Side-chain replacements in a minibinder against a flavodoxin domain-containing protein

The chemical problem at this site was to cover a patch of exposed aromatic and aliphatic side chains while accommodating the polar and charged groups around it. The target was a flavodoxin domain-containing protein from Bacteria candidate phyla, possibly a single domain of it, and the binder was a three-helix protein of 84 residues. All complexes were modeled, and every outcome was predicted from them rather than measured.

Target sequence: MSEIAIYFSGTGHNEKIAYEIASLKGIDIAKIEDSLKRNFFRDSFYALTKKNVPFKLSTELSTEHDKIYLLTPVWAGHLPAPVVSFLRKYSENLKNKIITLISVSGFGEKNAKIVDQIYKITGNKPQNFLFLKDSELESGEYKKKLETFLQIKEH

Starting binder sequence: SMVEEFAGGPLTEEYEESLYEQLEFIEDMLVELDEMEAELDASGADDEAAQAKRRSIEAQKAEARENRGIWREILRRYLARKAQ

This is the structural model for those sequences.
């Protein structure tokens, strides 16, 4: 079973967790890169209209990856537009994979909305999800939560 | 401009609904930023880190309010076109 960590990061917090997971598990890592310098609110509207925005994936997602760690912020209960565009483009590839969702956000939004959003786009519901606050990363409190979450998931 | 781009969108229920959803998204962001500020206030923290966080929240609220104005103007122009 081949695993990959795929992340989008606005402030670096989701990037930090993605690299920690990739290092701990010795797995591939890919960044969802915004291809253009963007206006956040223009991008949020494109996500609402189901239009794709340009993005790049720094490492290609292959059919050989069976397990995905998806790391993304949540903004006012929504996924970032580049993440939505990634999910749409790779929806057929993602349909039958094991998806673990991890999200670090400043708002502490912890709701099933983005889990449902991922399901609606890909036809595949994340089997596991962990929501963290930016403050938990800053304080270091996240470390126990992440360790426990990854240990449960490994079993 | 962003106003011209989005006010000139297709005259469909789906597109119009997205314009209302965008304004709701902006309002939801402002509510969440207000909640973060209230949480910071309740903590009583006033060290350098807390002051920087407050400035960041205020900057984000200012940007969201500016965009609320822009998207209100987009909607206004869109509806004016629809009414013609």
């Amino acid at each position: 079973m081949s695993e990959i960590a795929i992340y989008f990061s606005g402030t670096g917090h989701n990037e930090k967790i993605a690299y920690e997971i990739a290092s701990l598990k010795g797995i591939d890592i890919a960044k969802i890169e915004d291809s253009l310098k963007r206006n956040f609110f223009r991008d949020s509207f494109y996500a609402l209209t189901k239009k794709n925005v340009p993005f790049k994936l720094s490492t290609e997602l292959s059919t050989e990856h069976d397990k995905i760690y998806l790391l993304t912020p949540v903004w006012a209960g929504h996924l970032p537009a580049p993440v939505v565009s990634f999910l749409r483009k790779y929806s057929e590839n993602l349909k039958n994979k094991i998806i673990t969702l991890i999200s670090v956000s400043g708002f502490g939004e912890k709701n099933a909305k983005i889990v449902d959003q991922i399901y609606k786009i890909t036809g595949n519901k994340p089997q596991n999800f962990l929501f963290l606050k930016d403050s938990e990363l800053e304080s270091g409190e996240y470390k126990k939560k992440l360790e426990t979450f990854l240990q449960i998931k490994e079993h | 401009s962003m106003v011209e781009e989005f006010a000139g969108g297709p005259l469909t229920e789906e597109y119009e609904e997205s314009l209302y959803e965008q304004l709701e998204f902006i309002e939801d962001m402002l509510v969440e930023l207000d909640e973060m500020e209230a949480e910071l206030d309740a903590s009583g923290a006033d060290d350098e880190a807390a002051q920087a966080k407050r400035r960041s929240i205020e900057a984000q609220k200012a940007e969201a309010r500016e965009n609320r104005g822009i998207w209100r103007e987009i909607l206004r122009r869109y509806l004016a076109r629809k009414a013609q």

The site comprised a target helix bearing F40, F41, R42, S44, F45, Y46, L48 and T49, and loops bearing A76, H78, G106 and F107. Each design was made from, and compared with, the best design so far, called the incumbent. Replacements always refer to the binder.

Design 1. L19N, Q22V and N67I had a strongly negative predicted effect. In the starting binder, L19 had rested on target F45 and N67 on target F41, while Q22 had hydrogen-bonded to the target's S44 and F41 backbone. The variant could not be placed reliably on the target. Valine cannot form those side-chain hydrogen bonds and asparagine is a poor substitute for leucine against a ring, so either may have contributed.

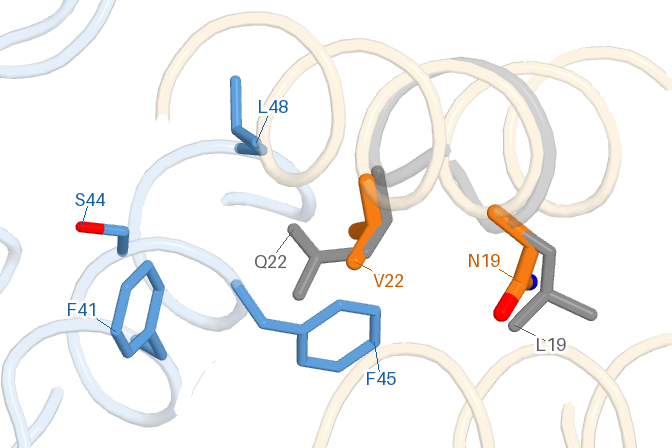
Q22V and L19N near target F41, S44, F45 and L48, with old side chains gray, new ones orange and target residues blue. Here and below, any dashes link polar atoms that lie close in one sampled model; the discussion ignores those that don't recur across predictions.

Design 2. With F6R, I26L and E63N, the binder was much less likely to bind, by the model, and had no dependable pose. Binder F6 in helix 1 had covered target R42, F45 and Y46, and both I26 and E63 had touched target F41. An arginine at position 6 would put like charge beside target R42, a plausible source of repulsion.

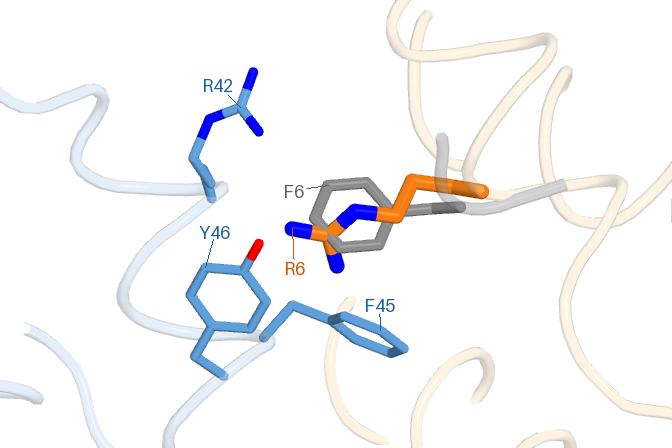
F6R, laid onto the earlier design's pose, near target R42, F45 and Y46.

Design 3. Predicted affinity decreased with F25T, M29Q and E32N, all in helix 2. Binder F25 had spanned target F40, F41, S44, A76 and H78, whereas threonine made no lasting contact. Glutamine at 29 kept the methionine's contact with target F41 but lost F40, and position 32 went from marginal contact to none that held. The loss of nonpolar cover over target F40 probably mattered.

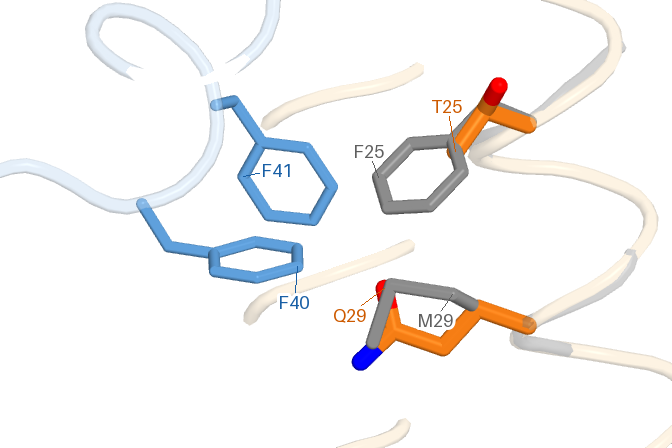
F25T and M29Q near target F40 and F41, with the old binder laid onto the new pose.

Design 4. E21M, L33D and E63L sharply decreased predicted affinity, and the model settled on no convincing complex. Binder E21 had lain against target L48 and E63 against target F41, while L33 had no regular partner on the target. Making the two contacting residues more hydrophobic did not help in this combination, and the old contacts did not explain the size of the drop.

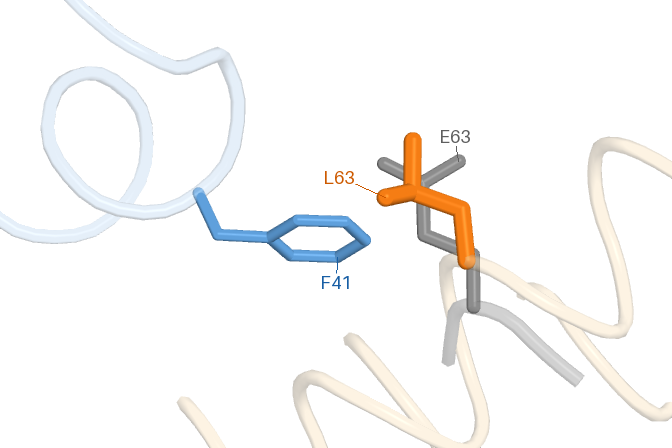
E63L beside target F41.

Design 5. For S18G, E21H and F25S, the predicted effect was strongly negative, with the pose left uncertain. Binder S18 had touched target F45, and E21 target L48. Serine could hardly fill the space of the F25 ring between the target's helix and its A76 loop, and glycine tends to destabilize helices, so there were at least two possible causes.

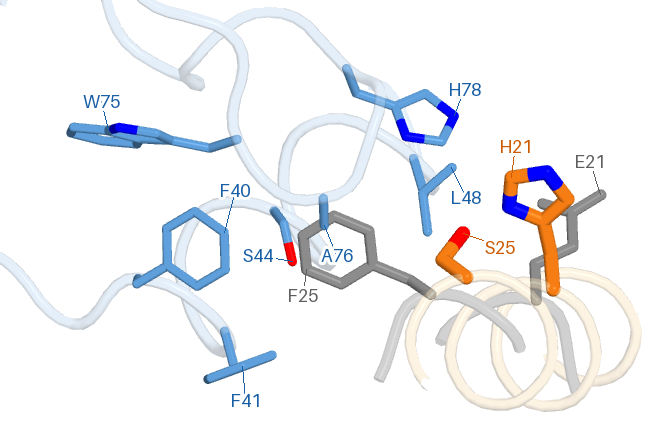
F25S and E21H near target F40, F41, S44, L48, A76 and H78.

Design 6. F6R, Q22S and F25L made binding far less likely, by the model, which found no trustworthy placement. Arginine again displaced the ring that had covered target R42, F45 and Y46, and serine was probably too short to reach the target partners of Q22. Leucine kept position 25 nonpolar but lacked the broad face of phenylalanine. The starting binder remained the incumbent.

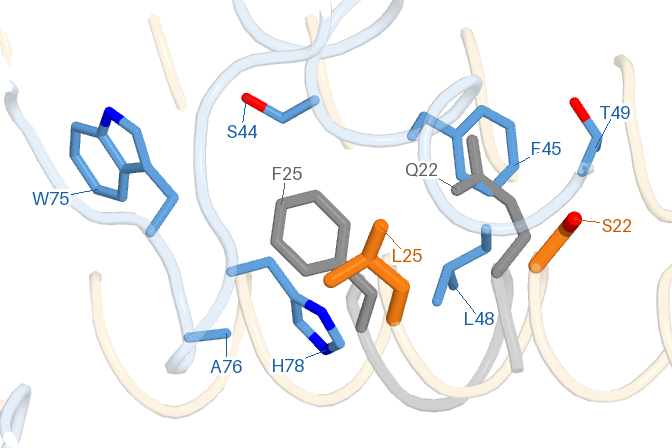
F25L and Q22S near target S44, F45, L48, A76 and H78.

Design 7. F6D, S18A and E63D increased predicted affinity. Aspartate at 6 exchanged the ring's packing for a salt bridge with target R42. Alanine at 18 kept the serine's contact with target F45 and added L48, consistent with a small, helix-favoring residue suiting this nonpolar spot. The shorter D63 only grazed target F41, against which binder A64 now packed. No replacement could be credited alone, and all three passed into the new incumbent.

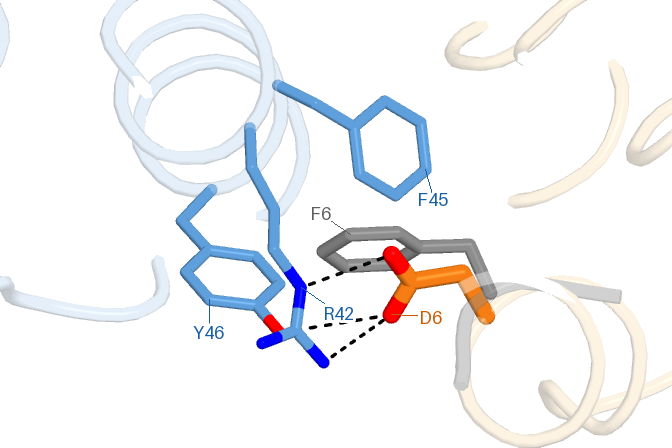
F6D beside target R42, F45 and Y46.

Design 8. The predicted effect of F25M, E32M and R68E was strongly negative, and no reliable pose emerged. In the incumbent, binder E32 had hydrogen-bonded to the backbone of target A76 and touched F107, while R68 had no persistent target contact. Methionine at 32 could not be expected to keep that bond, and at 25 it offered a flexible chain in place of a rigid ring.

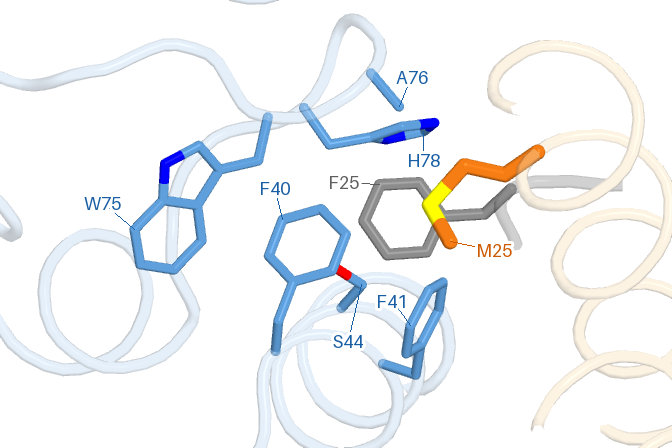
F25M near target F40, F41, S44, A76 and H78.

Design 9. With Q22M, M36R and Y78W, predicted affinity increased greatly. Methionine at 22 gave up the glutamine's hydrogen bond to the target F41 backbone but packed against F41, S44, F45 and L48, suggesting a good fit for a long nonpolar chain. Arginine at 36 retained contact with target F107 and added a hydrogen bond to the G106 backbone. Position 78 had no stable target contact before or after. The gain came even though binder E5 and D6 lost their salt bridges with target R42. This design became the incumbent, with all three replacements.

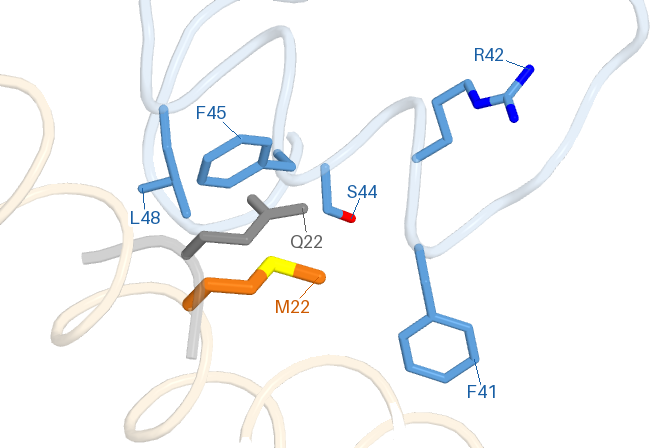
Q22M among target F41, R42, S44, F45 and L48.

Design 10. A binder carrying A18K, L19I and E21K was much less likely to bind, by the model, and its position was unresolved. Binder A18 and L19 had lain on target L48 and F45, respectively. E21, besides touching L48, now had a hydrogen bond to target H78 and a salt bridge with K113 in the incumbent. Charge reversal may have turned that attraction into repulsion, and lysine at 18 may have been too bulky.

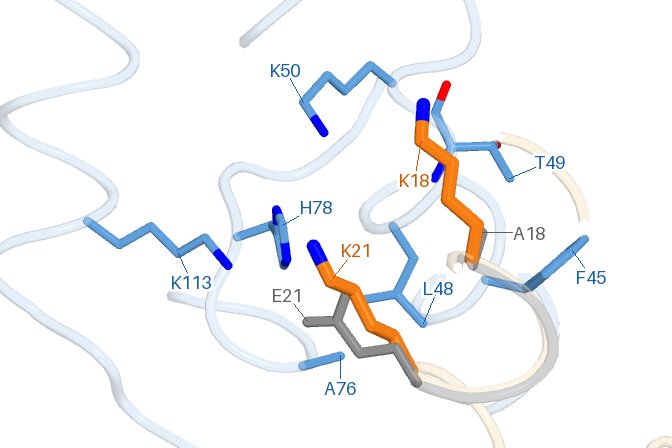
A18K and E21K, laid onto the earlier design's pose, near target F45, L48, H78 and K113.

Design 11. E5F, A18G and L19F brought a large decrease in predicted affinity. Position 5 moved from a slight touch on target Y46 to packing on K51, and F19 met target F45 as leucine had. Glycine at 18 only brushed the target L48 that alanine had packed against, and binder L33 and R36 lost their packing on target F107. The added rings apparently did not compensate for looser contact along helix 2.

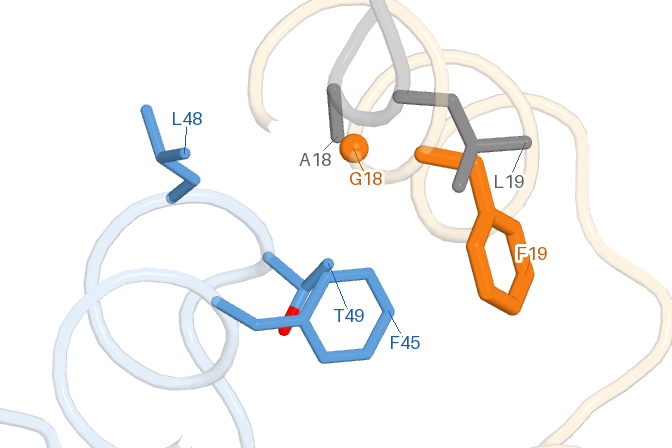
A18G and L19F near target F45, L48 and T49.

Design 12. A18P, E21R and I26Y were strongly negative in their predicted effect, leaving no credible pose. Proline probably distorted helix 2 where alanine had met target L48. Arginine, like lysine earlier, put positive charge where binder E21 had paired with target K113, and tyrosine may have crowded the contact that I26 had made with target F41.

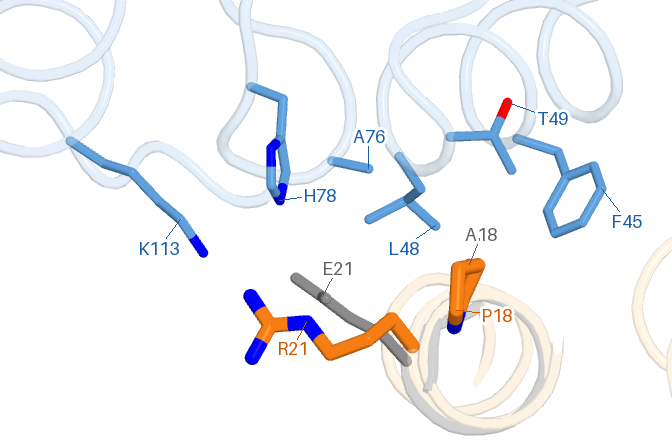
E21R and A18P, laid onto the earlier design's pose, near target F45, L48, H78 and K113.

Design 13. F25W, M29Y and Q60W decreased predicted affinity. Tryptophan at 25 kept the contacts with target F40, S44 and A76 and added F41. Tyrosine at 29 stayed on target F40 and F41 but lost F107, which W60 also failed to engage where glutamine had grazed it. Reduced cover of F107 may have counted, but the contacts gave no clear explanation, particularly as binder E5 and D6 regained their salt bridges with target R42.

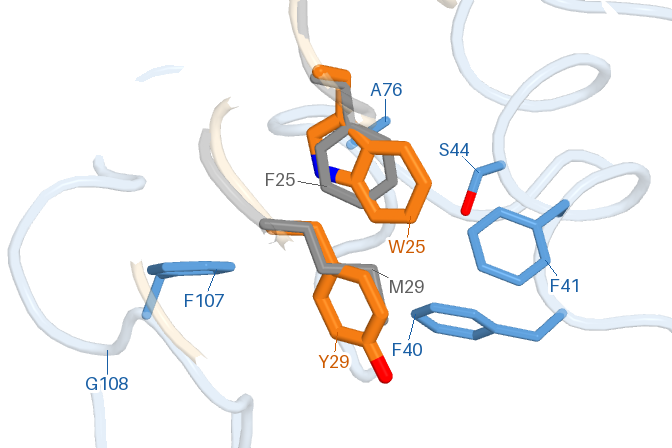
F25W and M29Y near target F40, F41, S44, A76 and F107.

Design 14. Predicted affinity decreased steeply with M22I, L33D and R36L. Isoleucine at 22 still met target S44, F45 and L48 but no longer reached F41. Positions 33 and 36 both lost their packing on target F107, and the hydrogen bond to the G106 backbone disappeared. Release of that loop was a likely contributor, and the return of the salt bridges to target R42 did not offset the losses.

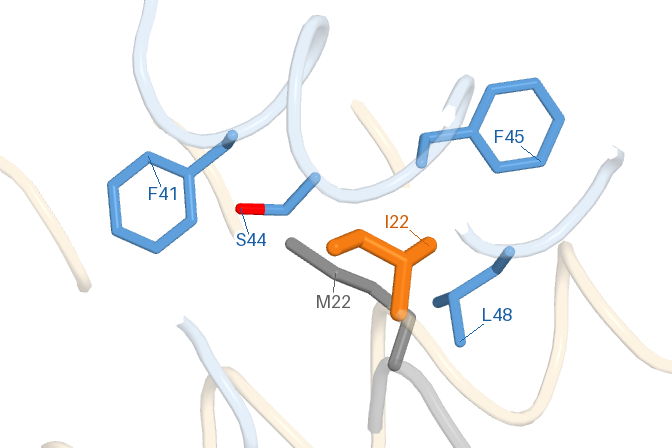
M22I among target F41, S44, F45 and L48.

Design 15. D6F, E14S and K82A had a positive predicted effect. Aspartate at 6 had touched only target F45, whereas the restored phenylalanine covered R42, F45 and Y46. Binder E5 regained a hydrogen bond to target Y46, and A18 its contact with F45. Positions 14 and 82 had no sustained target contact in either form, so the ring was the likeliest cause, though it was not tested alone. This suggested that design 7 had gained from its other replacements. All three changes entered the new incumbent.

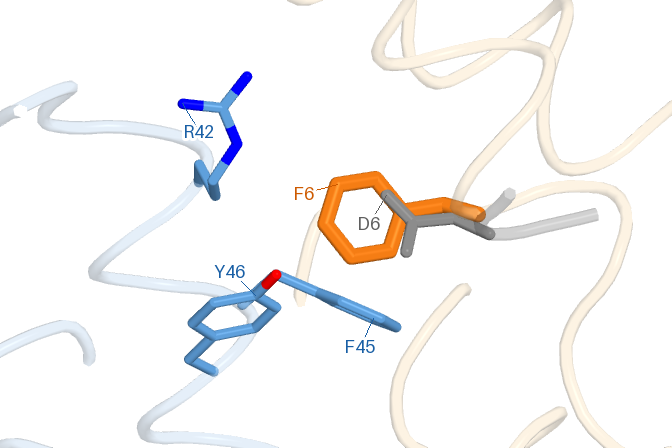
D6F beside target R42, F45 and Y46.

Design 16. E5N, M29V and N67K left the binder far less likely to bind, by the model. Asparagine at 5 lost the hydrogen bond to target Y46, while lysine at 67 kept the contact with target F41. Valine at 29 touched only F41, where methionine had linked target F40, F41 and F107. A short, branched side chain apparently could not span these rings, and a new bond from binder E32 to the target A76 backbone did not rescue the design.

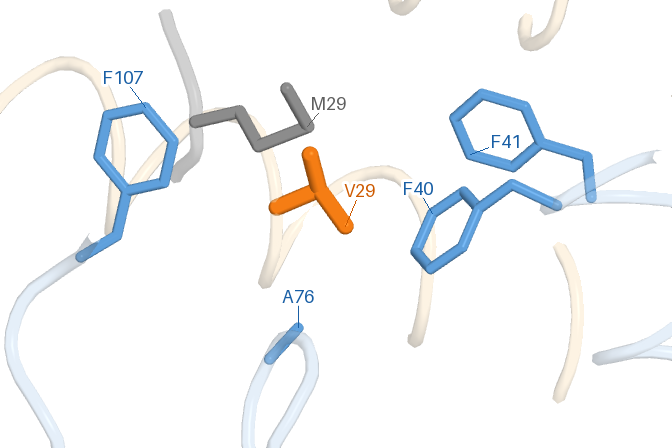
M29V near target F40, F41, A76 and F107.

Design 15 was the best overall, with a confidently modeled interface and much higher predicted affinity than the starting binder. It carried E14S, S18A, Q22M, M36R, E63D, Y78W and K82A, with position 6 back at phenylalanine.

Final binder sequence: SMVEEFAGGPLTESYEEALYEMLEFIEDMLVELDEREAELDASGADDEAAQAKRRSIEAQKADARENRGIWREILRRWLARAAQ

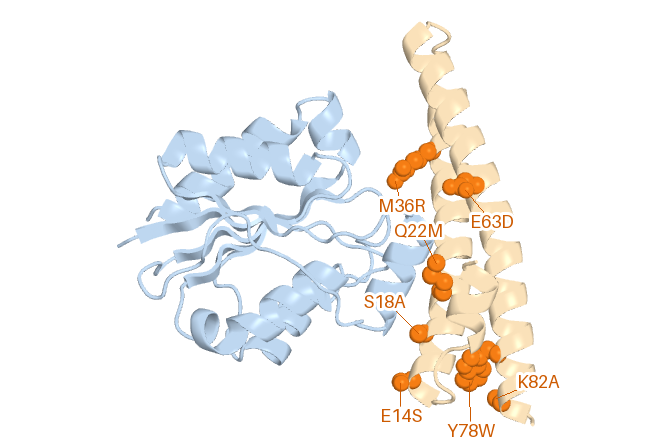
The final complex, with the target pale blue, the binder pale orange and side chains that differ from the start as orange spheres.

The predictions favored broad nonpolar cover of target F40, F41, F45, L48 and F107, supplied mainly by helix 2. At its center were methionines at binder positions 22 and 29, long enough to reach several target residues, and phenylalanine at 25, where every substitute appeared in a poorer design. Alanine at 18, leucines at 19 and 33 and isoleucine at 26 extended this face, with Y15 and W71 also on target F45. Phenylalanine at 6 suited target R42, F45 and Y46, although aspartate was tolerated.

At the edges, the predictions favored binder E5 toward target Y46, E21 toward H78 and R36 toward the G106 backbone, while salt bridges to target R42 did not track with improvement. They disfavored positive charge at binder positions 6 and 21, glycine, proline or lysine at 18, aspartate at 33, and beta-branched residues at 22 and 29. Because replacements were always made in threes, each of these preferences remained an inference.